# A minibinder interface on a BD-FAE-like protein

The target is a BD-FAE-like domain-containing protein from the bacterial family Chitinophagaceae. Its site combines one face of a helix with neighbouring loops, mixing hydrophobic and polar groups.

Target sequence: MNFTAFTFLIVLSYFSTITSCNKGNKAGETKDSAVAKLDMKNVSYGTDTAQKLDFYLPAARDTTNTKAILFIHGGSWVGGDKSEFNDAIAAIHAKLPDYAIFNMNYRLVNKSARGLTDQMSDIKSALNFIDSHADEYKINANKICLIGASAGAHLALLHAYKNNNEGKIKAVVDLFGPTDLKDLYSNHPVPQQVRYVLTSLLGKSLASGASIYQQASPVNFVSAQTVPTCIFHGTNDIIVPIAQSNALKAKLLANNVKVQMTSYASEGHGWYGKNLADTYSKTVEFIKENVH

Starting minibinder, 89 residues: MKNLTEEEFFKLFQKVLKAMEEENQEIDSEVRKKLKKVLDSLPEEERKKLIKKTLEKIAEDNPKLKEYFKKFKGNDGEKYIYFLLSFPD

Here is the predicted structure of the unmutated complex.
């Protein structure tokens, strides 16, 4: 899976397939209640056309045991699409076949009206959608892992660390996300575009909005109650310097929070091949170990 | 309409970089959109060539960026140029 903000051609595929499991059952388990697999695309969780999610519900699911994963795409907060996770979802779902998977779009930064507050509201709205449909969908909406890439990792971390008051988020997988926006603004080696994007996201420059930058930085909300976090980062990332993830890891360790970080030598802002397979394998093991 | 010469493309790209420093967001957005459309319309080999040349011209004027660009691998140059052209609508 390659998460660049910059380009993926995605063929929108519209399918609703309900597969009945018709194998002989032993009593009391998979049952006859043979709850069919249910995959849906572009389901609305709000009134804006960007407020769509895809979901993939496993067969034989139930409200006690079926845990959930929510994917949040990258794209520098100004772009991207949920389809960027399609390959990751296929690979991870093959190894976690009993999890419900949700994959959301969110409203993108807009010069006239939209910024970080709207995107954080969209994450909350997507989670409220999952919760309000938990009985109908036969899933446990109290055991959720967030997976985000780049800007989506920033949003996932910020939600899980700052806004997880009901404790429904049990873990976060962070794919090369920015974690300290004040540091990113001040110390990025190529600051012009980063400052432009952050000023668009937050509505202010650092000089006029230091408190907003602090409040938008997940690293400032780490506590002893912070959920387990799994971090992946390429050492040569030119868009989000690995120092962002190093700072988060240090803060999590200092607060005795479970953290797992994998750095891939010479990889940039995303990778392929054996390092991507390693990312998927470690993600699956982390989720099994930490989502309870 | 329009194909830009490489020289015209580079001059517009420099304008994007300068406008980011000067807070002229409206003009910057339209220029970024035009540059992105040009790149998106090119066959892959021509796009890669233009991106490489654009990075080389940027590096001539900026020693710190020259050192940074030496670390680029695979399609990192394409990722970087498209990142610079990202904009809110």

The target helix presents Gln192, Gln193, Val194 and Tyr196, while target loops supply Pro189, Val190, Ile238 and Ile239. All structures and binding effects described here are computed, not measured.

## The hydrophobic loops and the adjoining helix

Round 1 changes binder tyrosine 68 to aspartate and aspartate 89 to phenylalanine. Tyr68 lies against target Pro189, Val190 and Ile238 and hydrogen-bonds to the Ile238 backbone; Asp89 only grazes target Val109, Asn110 and Lys111. Predicted affinity is far lower than for the start, and no reliable pose emerges. A charge on a hydrophobic patch is a plausible cause, though the mutations are not separated.

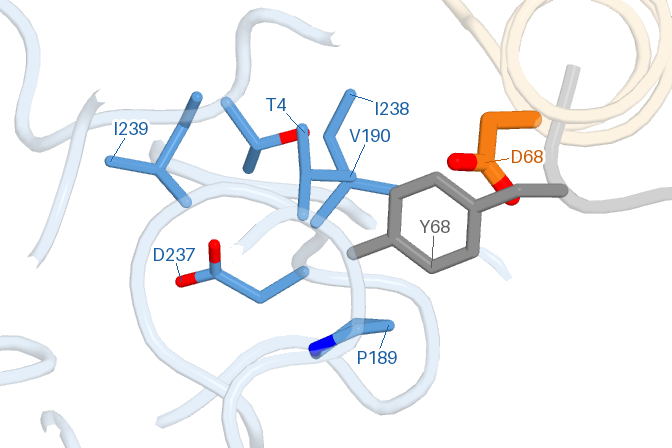
Tyrosine 68 to aspartate near target Pro189, Val190 and Ile238, with the old side chain gray, the new one orange and target residues blue. Throughout, dashed lines are the polar contacts of just the one model drawn; some don't hold up in repeat predictions, and the text doesn't count them.

Round 2 returns to the start and changes phenylalanine 83 to arginine. Phe83 nestles among target Gln193, Val194 and Ile239, with a backbone hydrogen bond to Gln193. The calculation strongly disfavors the variant and cannot place it with confidence. Arginine's charged tip probably suits this largely nonpolar surface poorly.

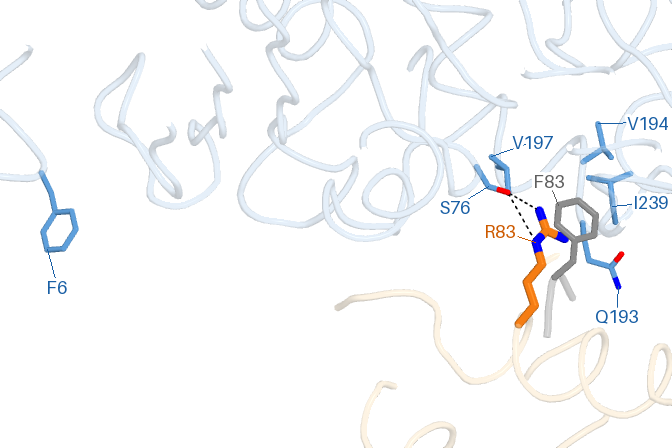
Phenylalanine 83 to arginine, with target Gln193, Val194 and Ile239.

Round 3 changes phenylalanine 83 to tyrosine, adding a hydroxyl to the ring that meets target Val194 and Ile239. This is expected to be a weaker binder than the start. Its pose is uncertain, but the milder penalty suggests that keeping the ring helps, while a polar tip remains costly to strip of water.

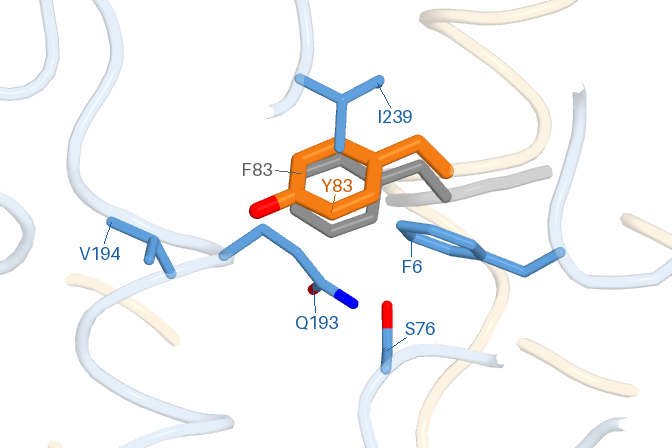
Phenylalanine 83 to tyrosine, with target Ser76, Val194 and Ile239.

## The periphery and the surroundings of target Gln193

Round 4 changes lysine 79 to alanine, shortening a side chain that rests on target Phe6. Predicted affinity is about the same, and the mutation is not kept. Ala79 still touches that residue, so the long, charged side chain seems dispensable in this design.

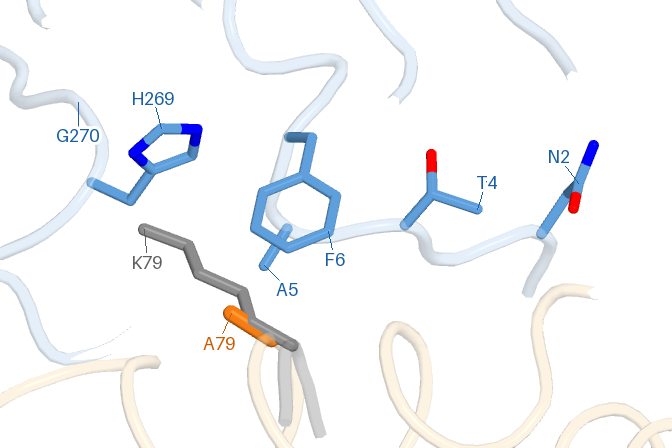
Lysine 79 to alanine, with target Phe6, His269 and Gly270.

Round 5 pairs methionine 20 to tyrosine with aspartate 89 to tyrosine. Met20 leans on target Gln192 and Gln193, whereas Asp89 makes only glancing contact. The pair is far inferior to the start by the score, and has no dependable pose. A rigid ring may fit poorly where flexible methionine sits, but either mutation could be responsible.

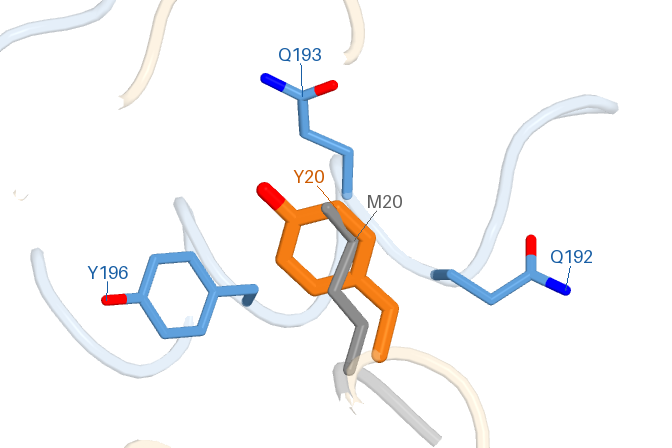
Methionine 20 to tyrosine, with target Gln192, Gln193 and Tyr196.

Round 6 changes serine 86 to aspartate, at a loop position that makes a backbone hydrogen bond to target Gln193. The variant underperforms the start in silico, and its placement is unresolved. Aspartate could offer the same backbone bond, so its size or charge is the likelier problem.

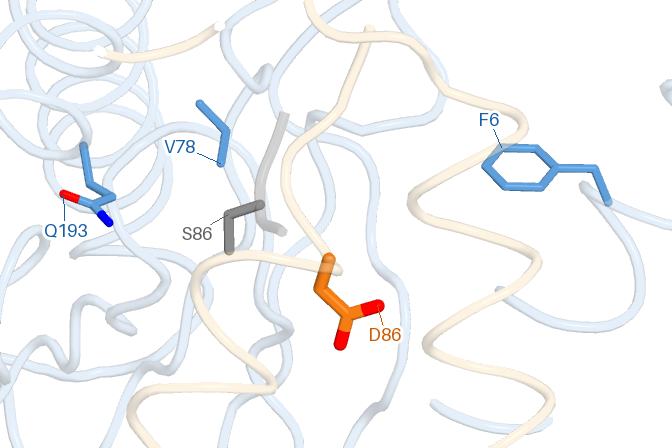
Serine 86 to aspartate, with target Val78 and Gln193.

Round 7 changes leucine 84 to glutamate in the binder's fifth helix, where the leucine presses against target Gln193. Predicted affinity is much lower, with no trustworthy pose. Although glutamine is polar, its methylene groups can pack against leucine, and a carboxylate probably cannot replace that contact. The start remains the running best.

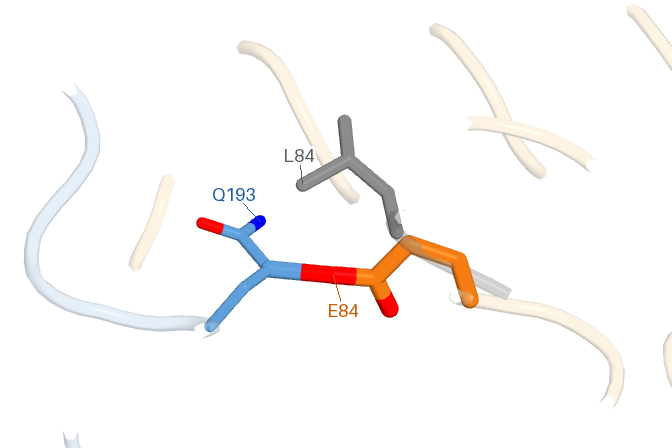
Leucine 84 to glutamate, beside target Gln193.

## Around target Tyr196 and Ile238

Round 8 changes phenylalanine 87 to tyrosine in the binder's tail, where the ring just brushes target Val78 and Tyr196. The calculation favors this variant, which becomes the running best. Tyr87 makes the same faint contacts, and binder Gln25 loses a backbone hydrogen bond to target Lys111. The contacts do not explain the gain.

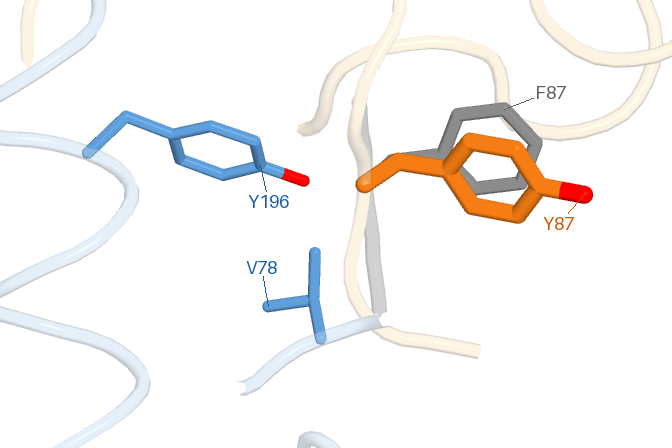
Phenylalanine 87 to tyrosine, with target Val78 and Tyr196.

Round 9 combines threonine 54 to isoleucine with tyrosine 80 to leucine. Thr54, in the third helix, has no persistent target contact; Tyr80, in the fifth, sits against target Ile238. The pair outperforms the running best in silico, and both mutations are kept.

Leu80 still meets target Ile238, and Ile54 makes no lasting contact. Binder Tyr68 gains packing and a backbone hydrogen bond with target Asn236, binder Leu65 moves from target Val190 to Pro189, and binder Lys79 loses a hydrogen bond to the target Gly270 backbone. The smaller leucine may let the interface settle, or isoleucine may stabilize the binder's helix; neither can be credited alone.

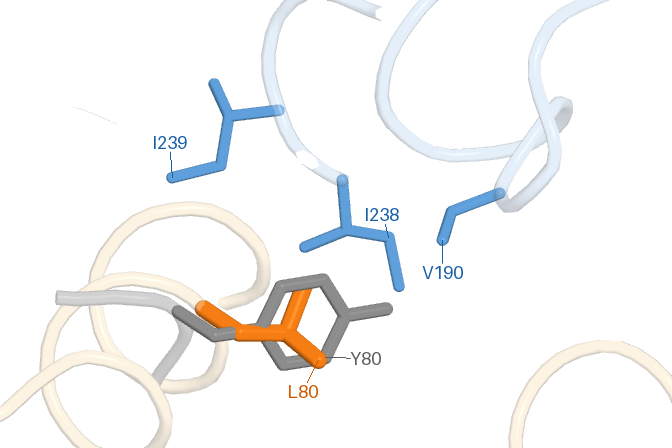
Tyrosine 80 to leucine, with target Val190, Ile238 and Ile239.

Round 10 changes arginine 32 to lysine in the second helix. Arg32 hydrogen-bonds to target Gln193 and lies against target Tyr196. The result is superior by the score and is carried forward. Lys32 keeps the hydrogen bond but leaves Tyr196, which binder Tyr87 now engages, and binder Ser29 gains a hydrogen bond to target Lys111. The slimmer side chain may give its neighbours room to approach.

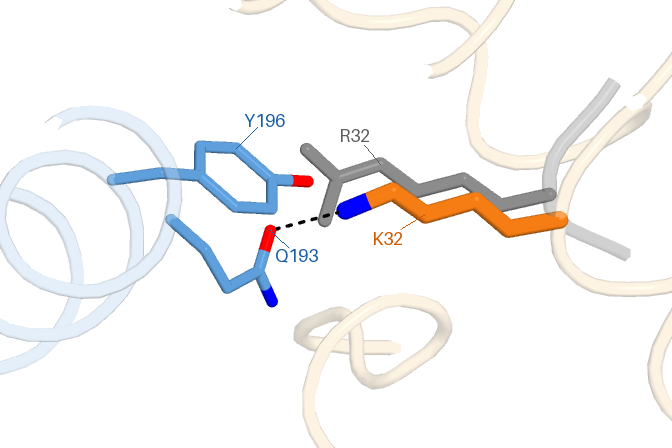
Arginine 32 to lysine, with target Gln193 and Tyr196.

## The binder's fifth helix and tail

Round 11 changes lysine 79 to arginine and proline 88 to glycine. Lys79 now contacts target His269 and hydrogen-bonds to its backbone, while Pro88 fits among target Val78, Val109, Asn110, Tyr196 and Ser200. The variant is expected to be a much weaker binder than the running best.

The pose shifts: Arg79 only skims the target, and Gly88 has no stable contact. Hydrogen bonds to target Lys111 and Asn236 disappear, as does the salt bridge from binder Lys73 to target Glu267. Losing proline's packing and rigidity is a likely cause, although arginine may contribute.

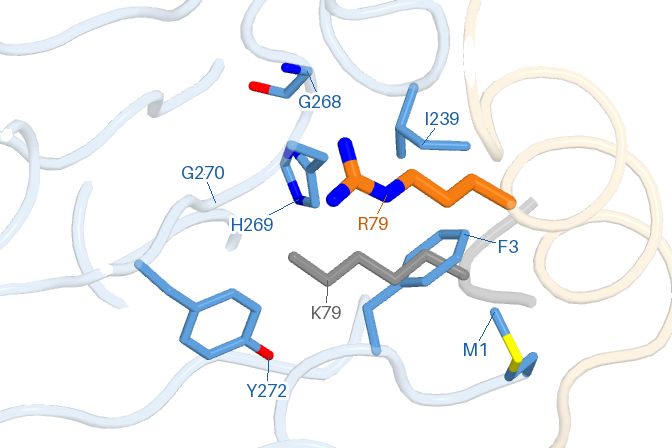
Lysine 79 to arginine, with target Ile239, Gly268, His269 and Gly270.

Round 12 changes leucine 84 to lysine, again replacing a side chain that rests on target Gln193. It is heavily disfavored by the calculation, which finds no convincing pose. Since both charges fare badly here, the position probably needs nonpolar packing.

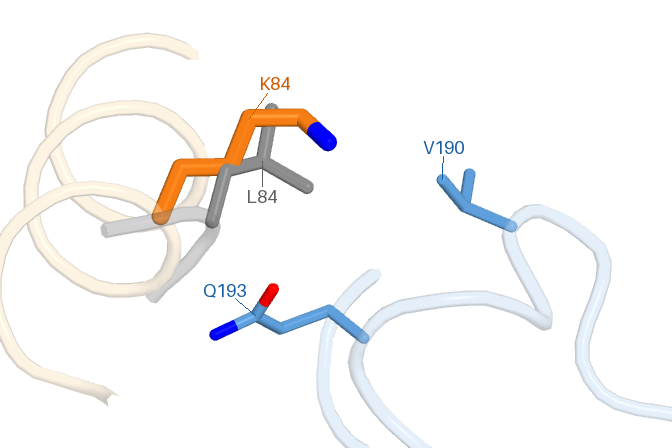
Leucine 84 to lysine, with target Val190 and Gln193.

## Contacts across the binder's helices

Round 13 changes tyrosine 68 to phenylalanine in the fourth helix. Tyr68 touches target Pro189, Asn236 and Ile238, with a backbone hydrogen bond to Asn236. Predicted affinity is lower, so tyrosine stays. Phe68 retains target Pro189 and Ile238 but loses both interactions with Asn236, suggesting that the hydroxyl helps seat the residue against that loop.

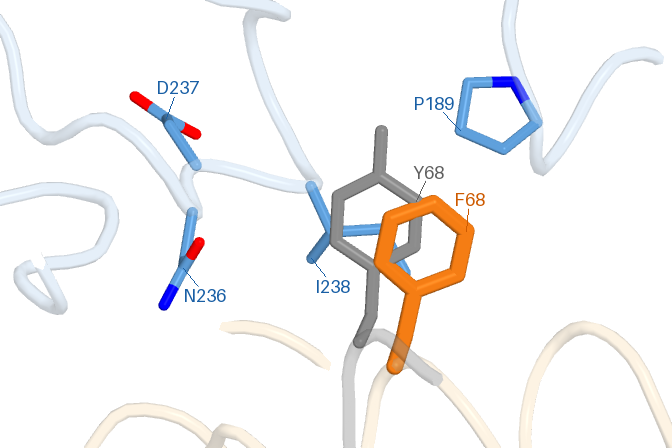
Tyrosine 68 to phenylalanine, with target Pro189, Asn236 and Ile238.

Round 14 changes methionine 20 to asparagine, where the first helix meets target Gln192 and Gln193. The variant is about level with the running best by the score and is not adopted. Asn20 touches target Gln192 and hydrogen-bonds to Gln193. Binder Leu65 regains target Val190, while binder Tyr87 loses its packing against target Tyr196. These gains and losses may cancel.

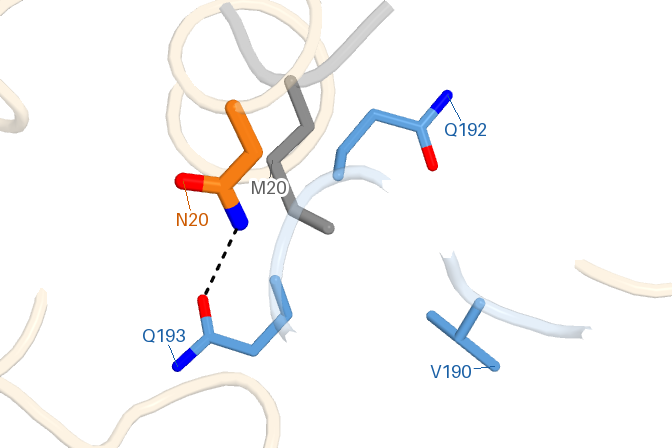
Methionine 20 to asparagine, with target Gln192 and Gln193.

Round 15 joins serine 29 to tryptophan with phenylalanine 83 to valine. Ser29 hydrogen-bonds to target Lys111, and Phe83 still lies among target Gln193, Val194 and Ile239. The pair underperforms the running best in silico by a wide margin, with no credible pose. Valine may underfill the ring's space, and tryptophan may disrupt the serine's bond; their shares are unknown.

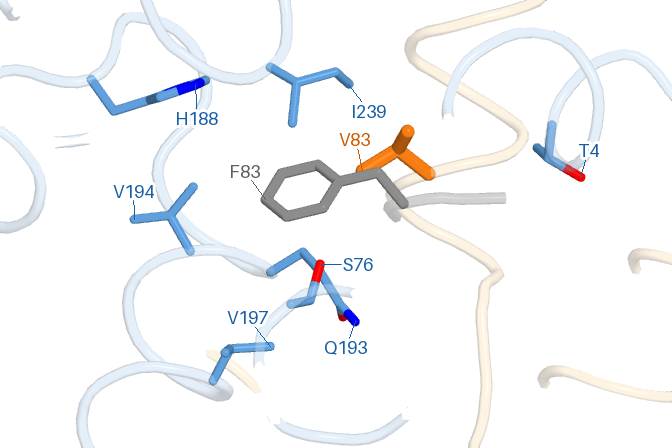
Phenylalanine 83 to valine, with target Gln193, Val194 and Ile239.

## The whole interface

The best design overall comes from round 10 and carries Lys32, Ile54, Leu80 and Tyr87. It is expected to be a far stronger binder than the start, and its interface is confidently predicted.

Final sequence: MKNLTEEEFFKLFQKVLKAMEEENQEIDSEVKKKLKKVLDSLPEEERKKLIKKILEKIAEDNPKLKEYFKKFKGNDGEKLIYFLLSYPD

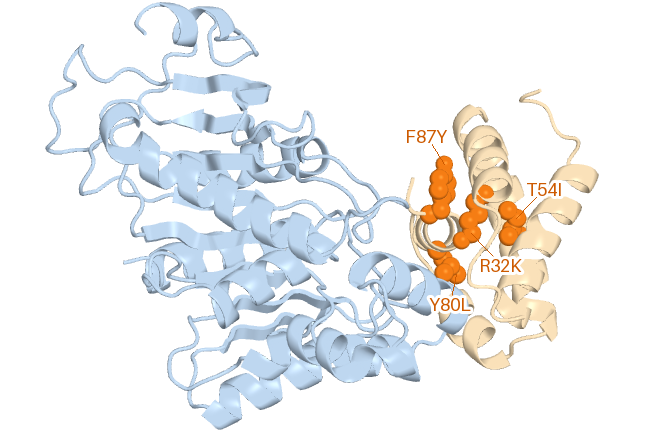
The final complex, with the target pale blue, the binder pale orange and side chains that differ from the start as orange spheres.

The predictions favor a binder that surrounds target Gln193 and covers the nearby hydrophobic loops. On the binder, this means phenylalanine at 83, nonpolar leucine at 84, a small serine at 86 and tyrosine, with its hydroxyl, at 68. Lysine is preferred to arginine at 32, and tyrosine to phenylalanine at 87. Ile54, Leu80 and Pro88 are supported only by paired mutations, while alanine at 79 and asparagine at 20 are tolerated where tried. The calculations argue against charge at 83 or 84, a ring hydroxyl at 83 and aspartate at 86.